# Mutating a nanobody against a phage transglycosylase SLT domain

Target, transglycosylase SLT domain 1 from an uncultured Caudovirales phage: MPAHTEAATRGDCPQHHAILKRYGLPPKIFGPIAYRESRCSFTSISAIRKSTGRPDVGLLQIQGSWKTVTHRVCRLKPNENHIVALTRPDCQLRVAAYLYADGKGLGHWRATSGTHG

Starting nanobody: QVQLQQSGGGLVQAGGSLRLSCAASGRTNVLKLMGWFRQAPGKEREFVGGIDLTEDTITYADSVRGRFTISRDDAKATVYLQMNSLKPEDTAVYYCATNYVGIELSREEEYDIWGQGTQVTVSS

Co-folded model of the target and the binder:
Amino acid sequence: MPAHTEAATRGDCPQHHAILKRYGLPPKIFGPIAYRESRCSFTSISAIRKSTGRPDVGLLQIQGSWKTVTHRVCRLKPNENHIVALTRPDCQLRVAAYLYADGKGLGHWRATSGTHG
Amino acid sequence: QVQLQQSGGGLVQAGGSLRLSCAASGRTNVLKLMGWFRQAPGKEREFVGGIDLTEDTITYADSVRGRFTISRDDAKATVYLQMNSLKPEDTAVYYCATNYVGIELSREEEYDIWGQGTQVTVSS
């Protein structure tokens, strides 16, 4: 009862720390980001961005504009919908790990990654 | 981007040893997995062993367990495969491979960047 709901009220998504770590995403950094981005939900989908015509998707709110990256990193078949794929934990976290490693690092999550912001 | 340069192969008598090196250049601090694979003539490429660089976990194929050892030198961005007690069956082209993203060490589909390959020949 009470012990299993406490994780949902923390600002760092502790229920996801193990899977974040498995994908090379430090939980002390990405737990708070996940909370701020999606309130710890892999299935969160934002409103459509006017600039891209696509939503932000999943635990870490990966921009839907990352179609080519998502297809390659998640090994999607040509006809698979990359927005739907981004709601799956494996694909979400593979794309997040790719973006974390791409030279911009936390720049992809600048608004939600800082304790100063 | 990241490139892999292999070295250390060659011809060796059965029972002997070789050390293969896989040196990464470029943005090496973000690499996730480093795997070793080999391919004998007429056979499919097979996993030999690998290391998850972020979790510091090492896995070996059963055929080499106890004879081969993986180690790393982070300052040189290099992973080594120490091969001891070599057998003629170990004759193959050995490849190292890496990625930025991946969680399954033994699956070659996890790897995006491959070294050029190094011939290892073990004579009787």
């Amino acid at each position: 009862m009470p012990a299993h709901t406490e994780a949902a009220t923390r600002g760092d998504c502790p229920q996801h720390h193990a899977i974040l770590k498995r994908y090379g995403l430090p939980p002390k950094i990405f737990g708070p980001i996940a909370y701020r981005e999606s309130r710890c939900s892999f299935t969160s989908i934002s409103a459509i961005r006017k600039s891209t015509g696509r939503p932000d998707v999943g635990l870490l709110q990966i921009q839907g504009s990352w179609k080519t990256v998502t297809h390659r990193v998640c090994r999607l078949k040509p006809n698979e919908n990359h927005i739907v794929a981004l709601t799956r934990p494996d694909c979400q976290l593979r794309v997040a790990a790719y973006l974390y490693a791409d030279g911009k690092g936390l720049g992809h999550w600048r608004a939600t990654s800082g304790t100063h912001g | 981007q990241v490139q892999l340069q292999q070295s250390g192969g060659g011809l060796v008598q059965a029972g002997g040893s070789l050390r293969l090196s896989c040196a990464a250049s470029g943005r090496t601090n973000v690499l996730k997995l480093m795997g070793w694979f080999r391919q004998a003539p007429g056979k499919e490429r097979e996993f030999v062993g690998g290391i998850d660089l972020t979790e510091d976990t090492i896995t070996y194929a059963d055929s080499v367990r106890g004879r081969f050892t993986i180690s790393r030198d982070d300052a040189k961005a290099t992973v080594y495969l120490q091969m001891n007690s070599l057998k003629p069956e170990d004759t193959a082209v050995y490849y190292c491979a890496t990625n930025y993203v991946g969680i399954e060490l033994s699956r070659e589909e996890e790897y995006d960047i491959w070294g050029q390959g190094t011939q290892v020949t073990v004579s009787s």

The site was largely helical, centred on target Arg22–Gly24, Arg75 and Arg94–Ala101. Numbering is sequential along each chain and follows no antibody scheme. All structures and changes in binding were computed, not measured. Each trial mutated the incumbent, the best design so far.

## Trial 1: R27V, K32T, V101Y

In CDR1, Arg27 and Lys32 hydrogen-bonded to the target backbone at Ala101 and Arg22, respectively. In CDR3, Val101 lay against target Arg94, Ala97 and Tyr98. The predicted outcome was a large loss of affinity. No reliable pose emerged, leaving lost hydrogen bonds and crowding by tyrosine as possible causes.

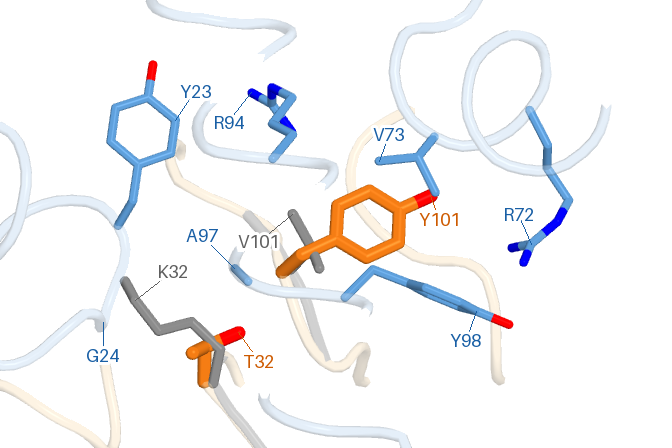
V101Y and K32T overlaid on the incumbent's pose near target Tyr23 and Tyr98, with old side chains gray, new ones orange and target residues blue. Here and below, any dashes link polar atoms that lie close in one sampled model; the discussion ignores those that don't recur across predictions.

## Trial 2: I103R, E110D

In CDR3, Ile103 rested on target Arg22 and Tyr23, while Glu110 formed salt bridges with target Arg75 and Arg94. With these mutations, binding would probably be severely compromised. The binder could not be placed confidently. Arginine may have been repelled by this basic site, and aspartate may have lacked the reach to bridge.

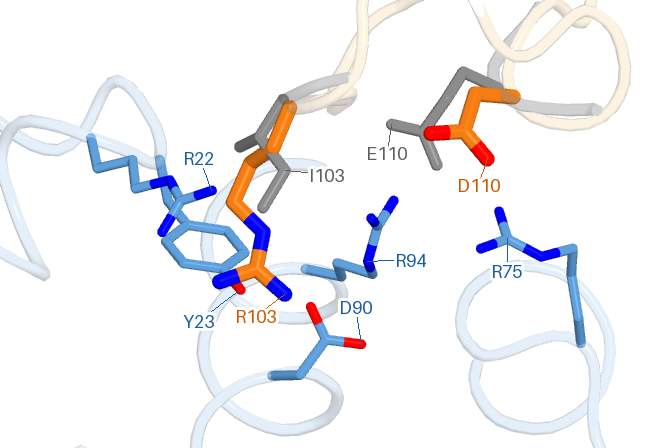
I103R and E110D overlaid on the incumbent's pose near target Arg22, Arg75 and Arg94.

## Trial 3: R27K, Y100D, I103V

Binder Arg27 and Tyr100 (CDR3) both met target Ala101, and binder Ile103 met target Arg22 and Tyr23. Set against the incumbent, the variant's computed binding was far inferior. Its pose was uncertain. Replacing an aromatic contact with a charge was plausibly costly, though no mutation was isolated.

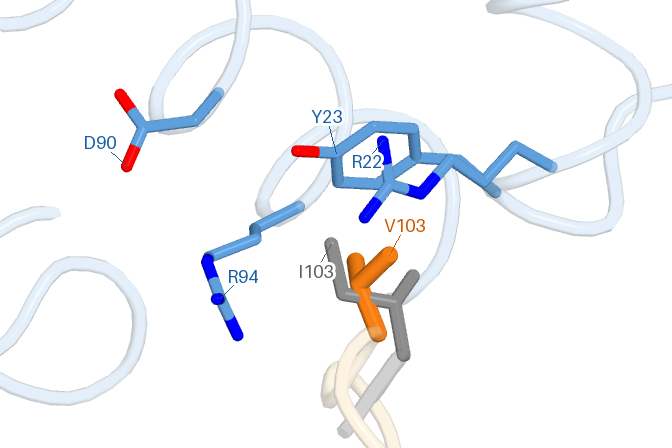
I103V beside target Arg22 and Tyr23.

## Trial 4: D56G, I103P

Asp56 in CDR2 had no persistent target contact, whereas binder Ile103 touched target Arg22 and Tyr23. Versus the incumbent, the variant was predicted to bind worse. Proline kept both partners, but binder Tyr100 lost target Ala101 and binder Val101 lost target Arg94, suggesting a distorted CDR3.

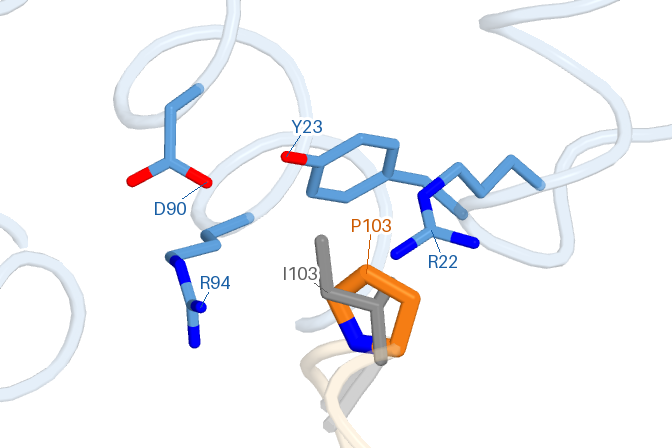
I103P beside target Arg22, Tyr23 and Arg94.

## Trial 5: R27K, R107Q

Binder Arg27 bonded to the backbone of target Ala101, and Arg107 in CDR3 sat near the like-charged target Arg75. The prediction was a loss of affinity. No dependable pose explained it, although lysine may have substituted poorly for arginine's longer, forked side chain.

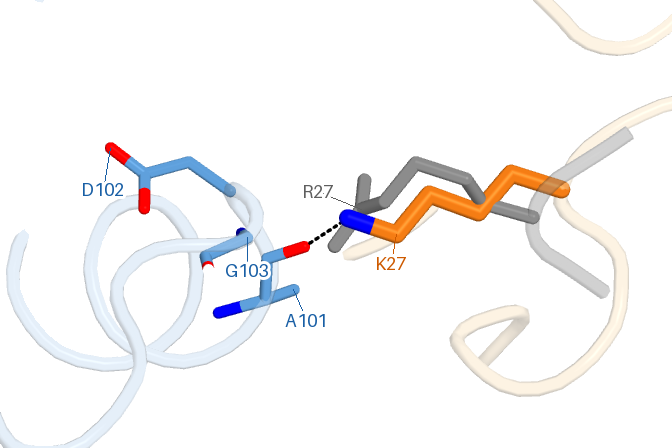
R27K beside target Ala101 and Asp102.

## Trial 6: V101S, E110P

Binder Val101 contacted target Arg94, Ala97 and Tyr98, and binder Glu110 paired with target Arg75 and Arg94. Binding would be expected to suffer greatly from this pair. The pose was unresolved, but serine offers little nonpolar surface and proline cannot form salt bridges.

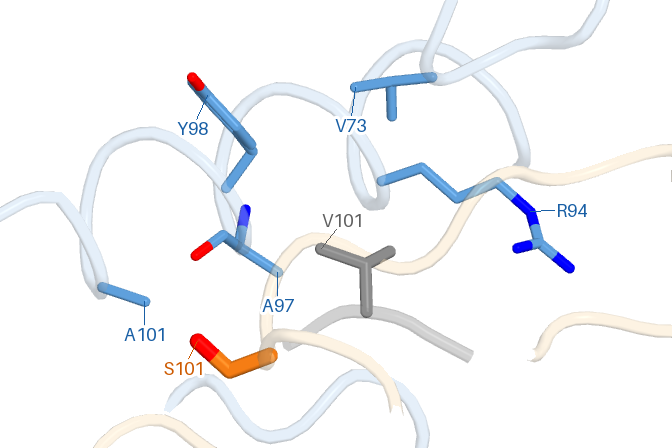
V101S overlaid on the incumbent's pose near target Arg94, Ala97 and Tyr98.

## Trial 7: V30S, I103A

Val30 in CDR1 touched target Ala101, while binder Ile103 covered target Arg22 and Tyr23. Modelled binding proved far inferior to the incumbent's. No convincing pose was found, perhaps because two nonpolar contacts were trimmed at once.

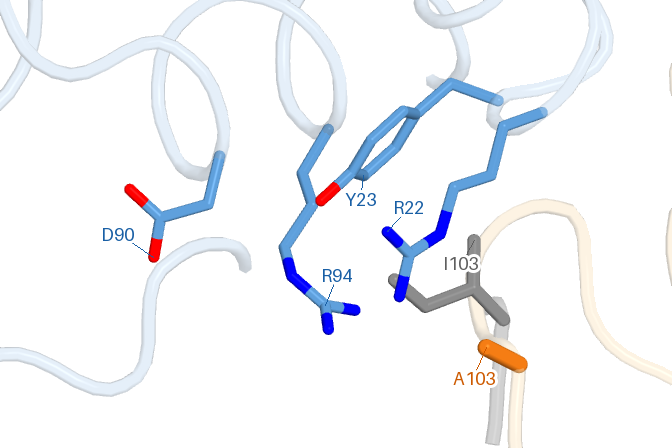
I103A beside target Arg22 and Tyr23.

## Trial 8: T54Q, V101W

Thr54 in CDR2 grazed target Gly24, and binder Val101 sat against target Arg94, Ala97 and Tyr98. The variant was predicted to bind far worse than the incumbent. Its placement was unreliable. Tryptophan may have been too large for valine's place on the helix.

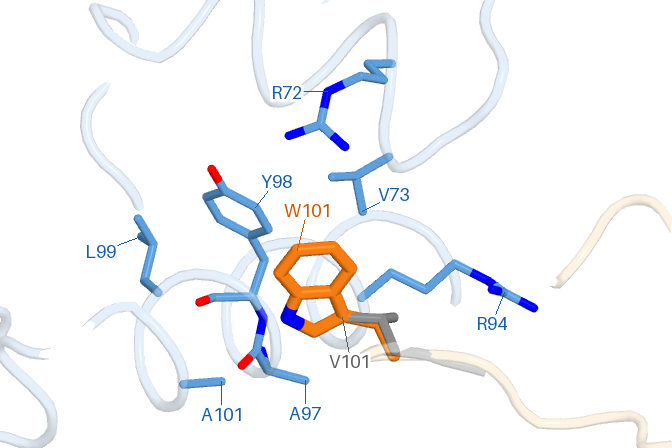
V101W overlaid on the incumbent's pose near target Arg94, Ala97 and Tyr98.

## Trial 9: T54Y, R107Q

Binder Thr54 only brushed target Gly24, and binder Arg107 faced target Arg75. The predicted outcome was a gain of affinity, and the variant became the incumbent. Tyr54 lay against target Lys21 and Gly24, while Gln107 made no lasting contact. Added aromatic packing, reduced charge repulsion or both could have helped.

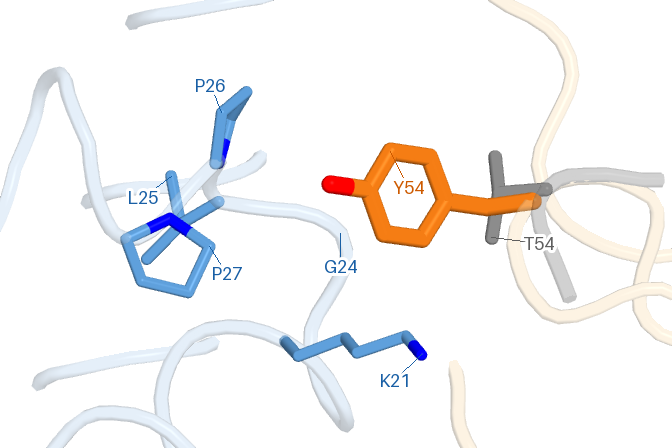
T54Y beside target Lys21, Gly24 and Pro26.

## Trial 10: K32H, G102L, I103V

Binder Lys32 and Ile103 each hydrogen-bonded to target Arg22, the latter through its backbone, and touched target Tyr23. Gly102 in CDR3 skimmed target Arg94. With these mutations, binding would probably be badly impaired. No trustworthy pose resulted. Histidine may have lacked lysine's reach, or leucine may not have fitted in place of glycine.

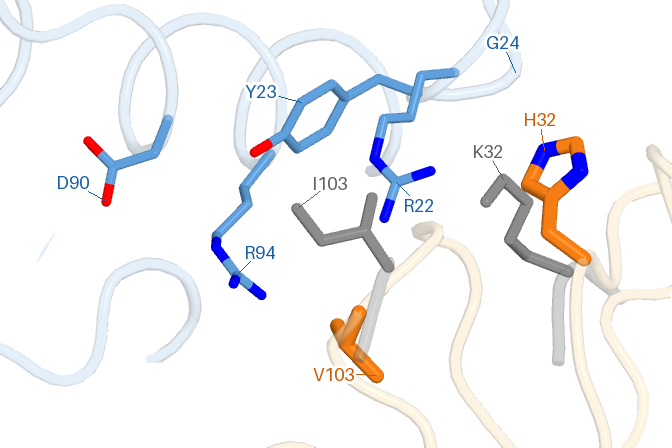
K32H and I103V beside target Arg22, Tyr23 and Gly24.

## Trial 11: G102D, E110P, D112N

In CDR3, Gly102 and Asp112 lightly touched target Arg94 and Arg72, respectively, and Glu110 bridged target Arg75 and Arg94. Against the incumbent, computed binding was far inferior. The pose was uncertain, and removal of the bridging glutamate was again a plausible cause.

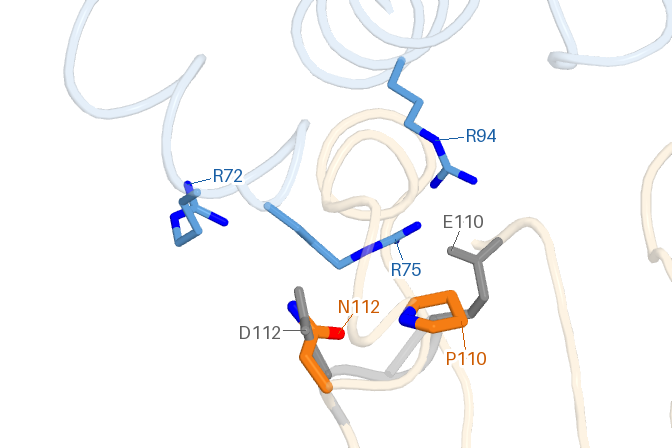
E110P and D112N overlaid on the incumbent's pose near target Arg72, Arg75 and Arg94.

## Trial 12: V30A, I103V

Binder Val30 touched target Ala101. Binder Ile103 lay on target Arg22 and Tyr23, with a backbone hydrogen bond to the arginine. The variant was predicted to bind better and replaced the incumbent. Both smaller residues kept their packing partners, that hydrogen bond disappeared, and binder Tyr54 gained target Pro26, perhaps through slight resettling. Valine was thus acceptable at 103, suggesting that the losses in trials 3 and 10 involved its companion mutations.

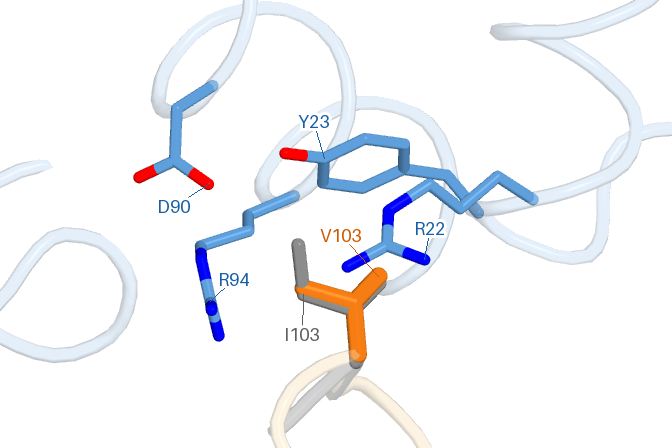
I103V beside target Arg22, Tyr23 and Arg94.

## Trial 13: A30M, E104D, S106P

Binder Ala30 touched target Ala101. In CDR3, Glu104 formed a salt bridge with target Arg22, and Ser106 had no stable target partner. The prediction was a gain of affinity, and all three mutations were carried forward. Met30 reached target Tyr100 as well as Ala101, and binder Val103 regained the backbone hydrogen bond to target Arg22. Neither Asp104 nor Pro106 held a target contact. Wider packing or a better-organized loop may have outweighed the lost salt bridge.

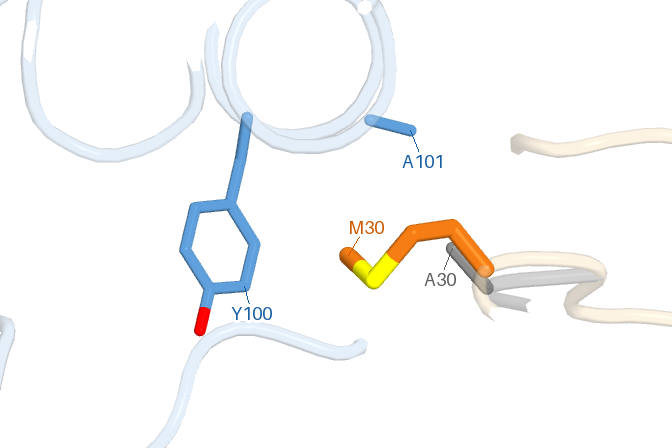
A30M beside target Tyr100 and Ala101.

## Trial 14: K32W, Y54S

Binder Lys32 engaged target Arg22 through Gly24, and binder Tyr54 covered target Lys21, Gly24 and Pro26. Binding would be expected to weaken sharply with this pair. No clear pose remained. Tryptophan may have crowded lysine's position, while serine probably could not replace the ring's packing.

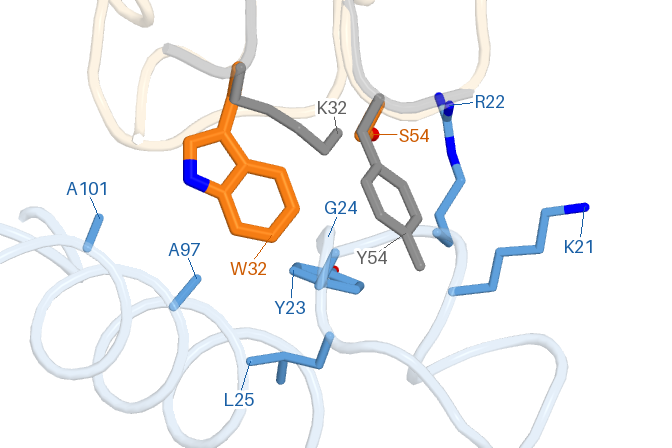
K32W and Y54S overlaid on the incumbent's pose near target Lys21 through Gly24.

## Trial 15: R27K, Y54G

Binder Arg27 bonded to target Ala101 and leaned on target Asp102, while binder Tyr54 met target Lys21, Gly24 and Pro26. Modelled binding was inferior to the incumbent's. Lys27 kept the hydrogen bond but lost target Asp102, and Gly54 had no regular contact. A backbone hydrogen bond formed between binder Glu109 and target Arg75, while the one between binder Val103 and target Arg22 vanished. Reduced packing at either mutated position could explain the result.

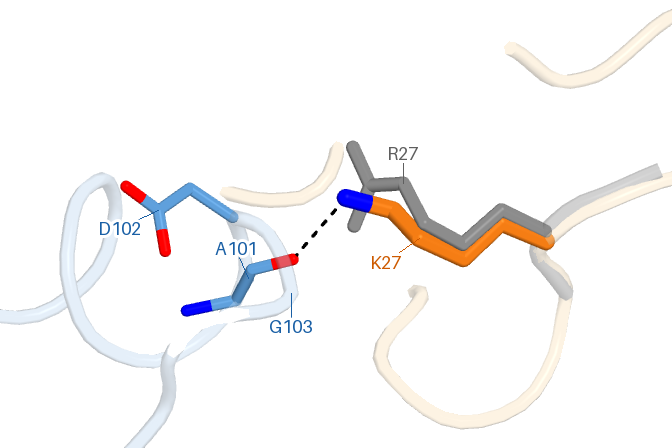
R27K beside target Ala101, Asp102 and Gly103.

## Trial 16: V103T, E110Y

Binder Val103 contacted target Arg22 and Tyr23, and binder Glu110 paired with target Arg75 and Arg94. Versus the incumbent, the variant was predicted to bind far worse. The pose was unresolved, possibly because a nonpolar contact turned polar and the bridging charge was removed.

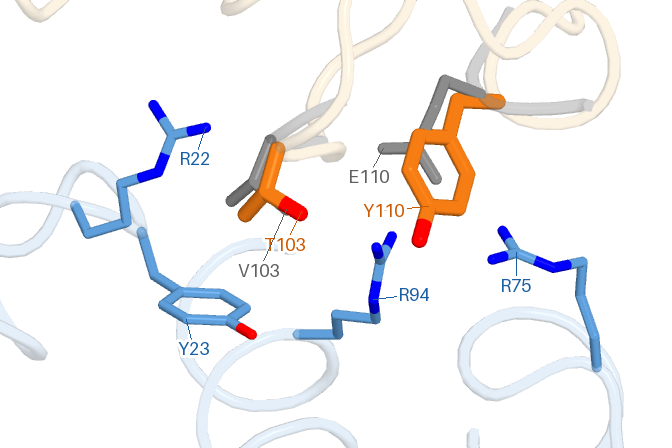
V103T and E110Y overlaid on the incumbent's pose near target Tyr23, Arg75 and Arg94.

## Trial 17: Y100R, V103H

Binder Tyr100 rested on target Ala101, and binder Val103 on target Arg22 and Tyr23. The predicted outcome was a large loss of affinity. The variant could not be positioned reliably. Both packing residues had become more polar, and extra positive charge probably suited this basic surface poorly.

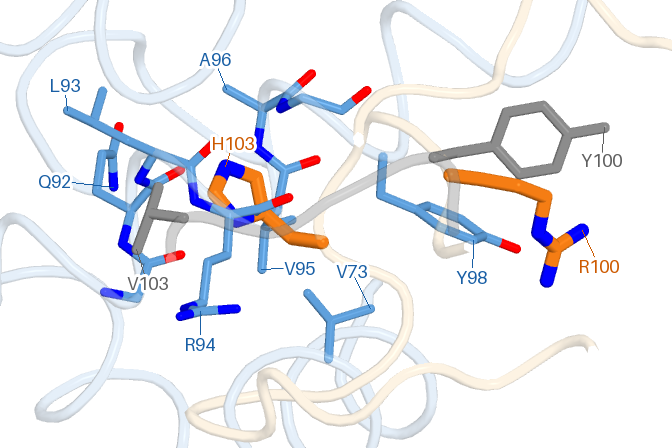
V103H and Y100R overlaid on the incumbent's pose near target Arg94, Ala97 and Tyr98.

## Trial 18: Y54G, G102Y

Binder Tyr54 lay across target Lys21, Gly24 and Pro26, and binder Gly102 just reached target Arg94. With both mutations, binding would probably be severely compromised. No credible pose emerged. Losing the ring at 54, adding bulk at 102 or both may have been responsible.

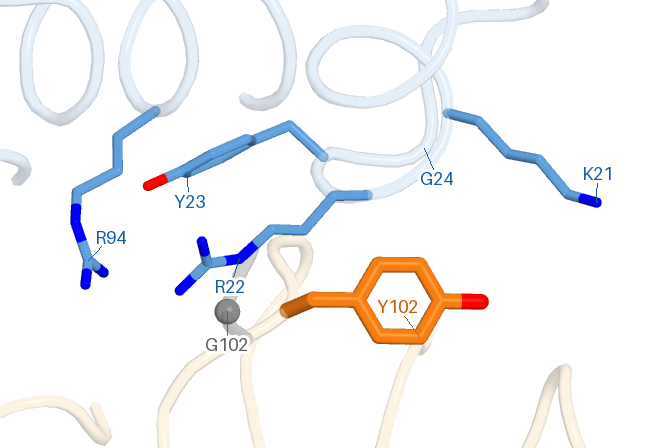
G102Y beside target Arg22, Tyr23 and Arg94.

## The final design and what the target wants

The best design came from trial 13 and carried V30M, T54Y, I103V, E104D, S106P and R107Q. It was predicted to bind far better than the start, with a confidently modelled interface.

Final sequence: QVQLQQSGGGLVQAGGSLRLSCAASGRTNMLKLMGWFRQAPGKEREFVGGIDLYEDTITYADSVRGRFTISRDDAKATVYLQMNSLKPEDTAVYYCATNYVGVDLPQEEEYDIWGQGTQVTVSS

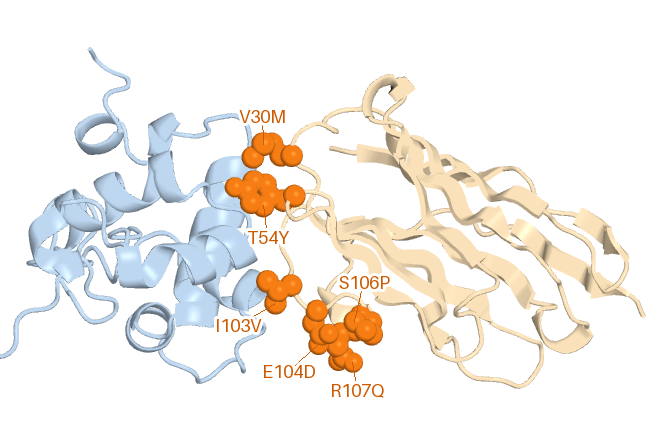
The final complex, with the target pale blue, the binder pale orange and side chains that differ from the start as orange spheres.

The predictions favored acidic binder residues opposite the target's arginines: Glu110 against Arg75 and Arg94, and Glu55 against Arg22. They also favored the long hydrogen-bond donors Arg27 and Lys32 on the binder, which reached the target backbone.

For packing, they favored compact, nonpolar binder residues at 101 and 103, with valine at both, and broader side chains at Met30, Tyr54 and Tyr100. Neutral glutamine was retained at binder position 107, where arginine had faced a like charge.

Designs fared worse in the predictions when they put large rings at binder position 101, replaced Gly102 or Glu110, made 103 polar, or gave up Arg27, Lys32, Tyr54 or Tyr100. Because every trial combined mutations, these preferences for individual positions remain inferences.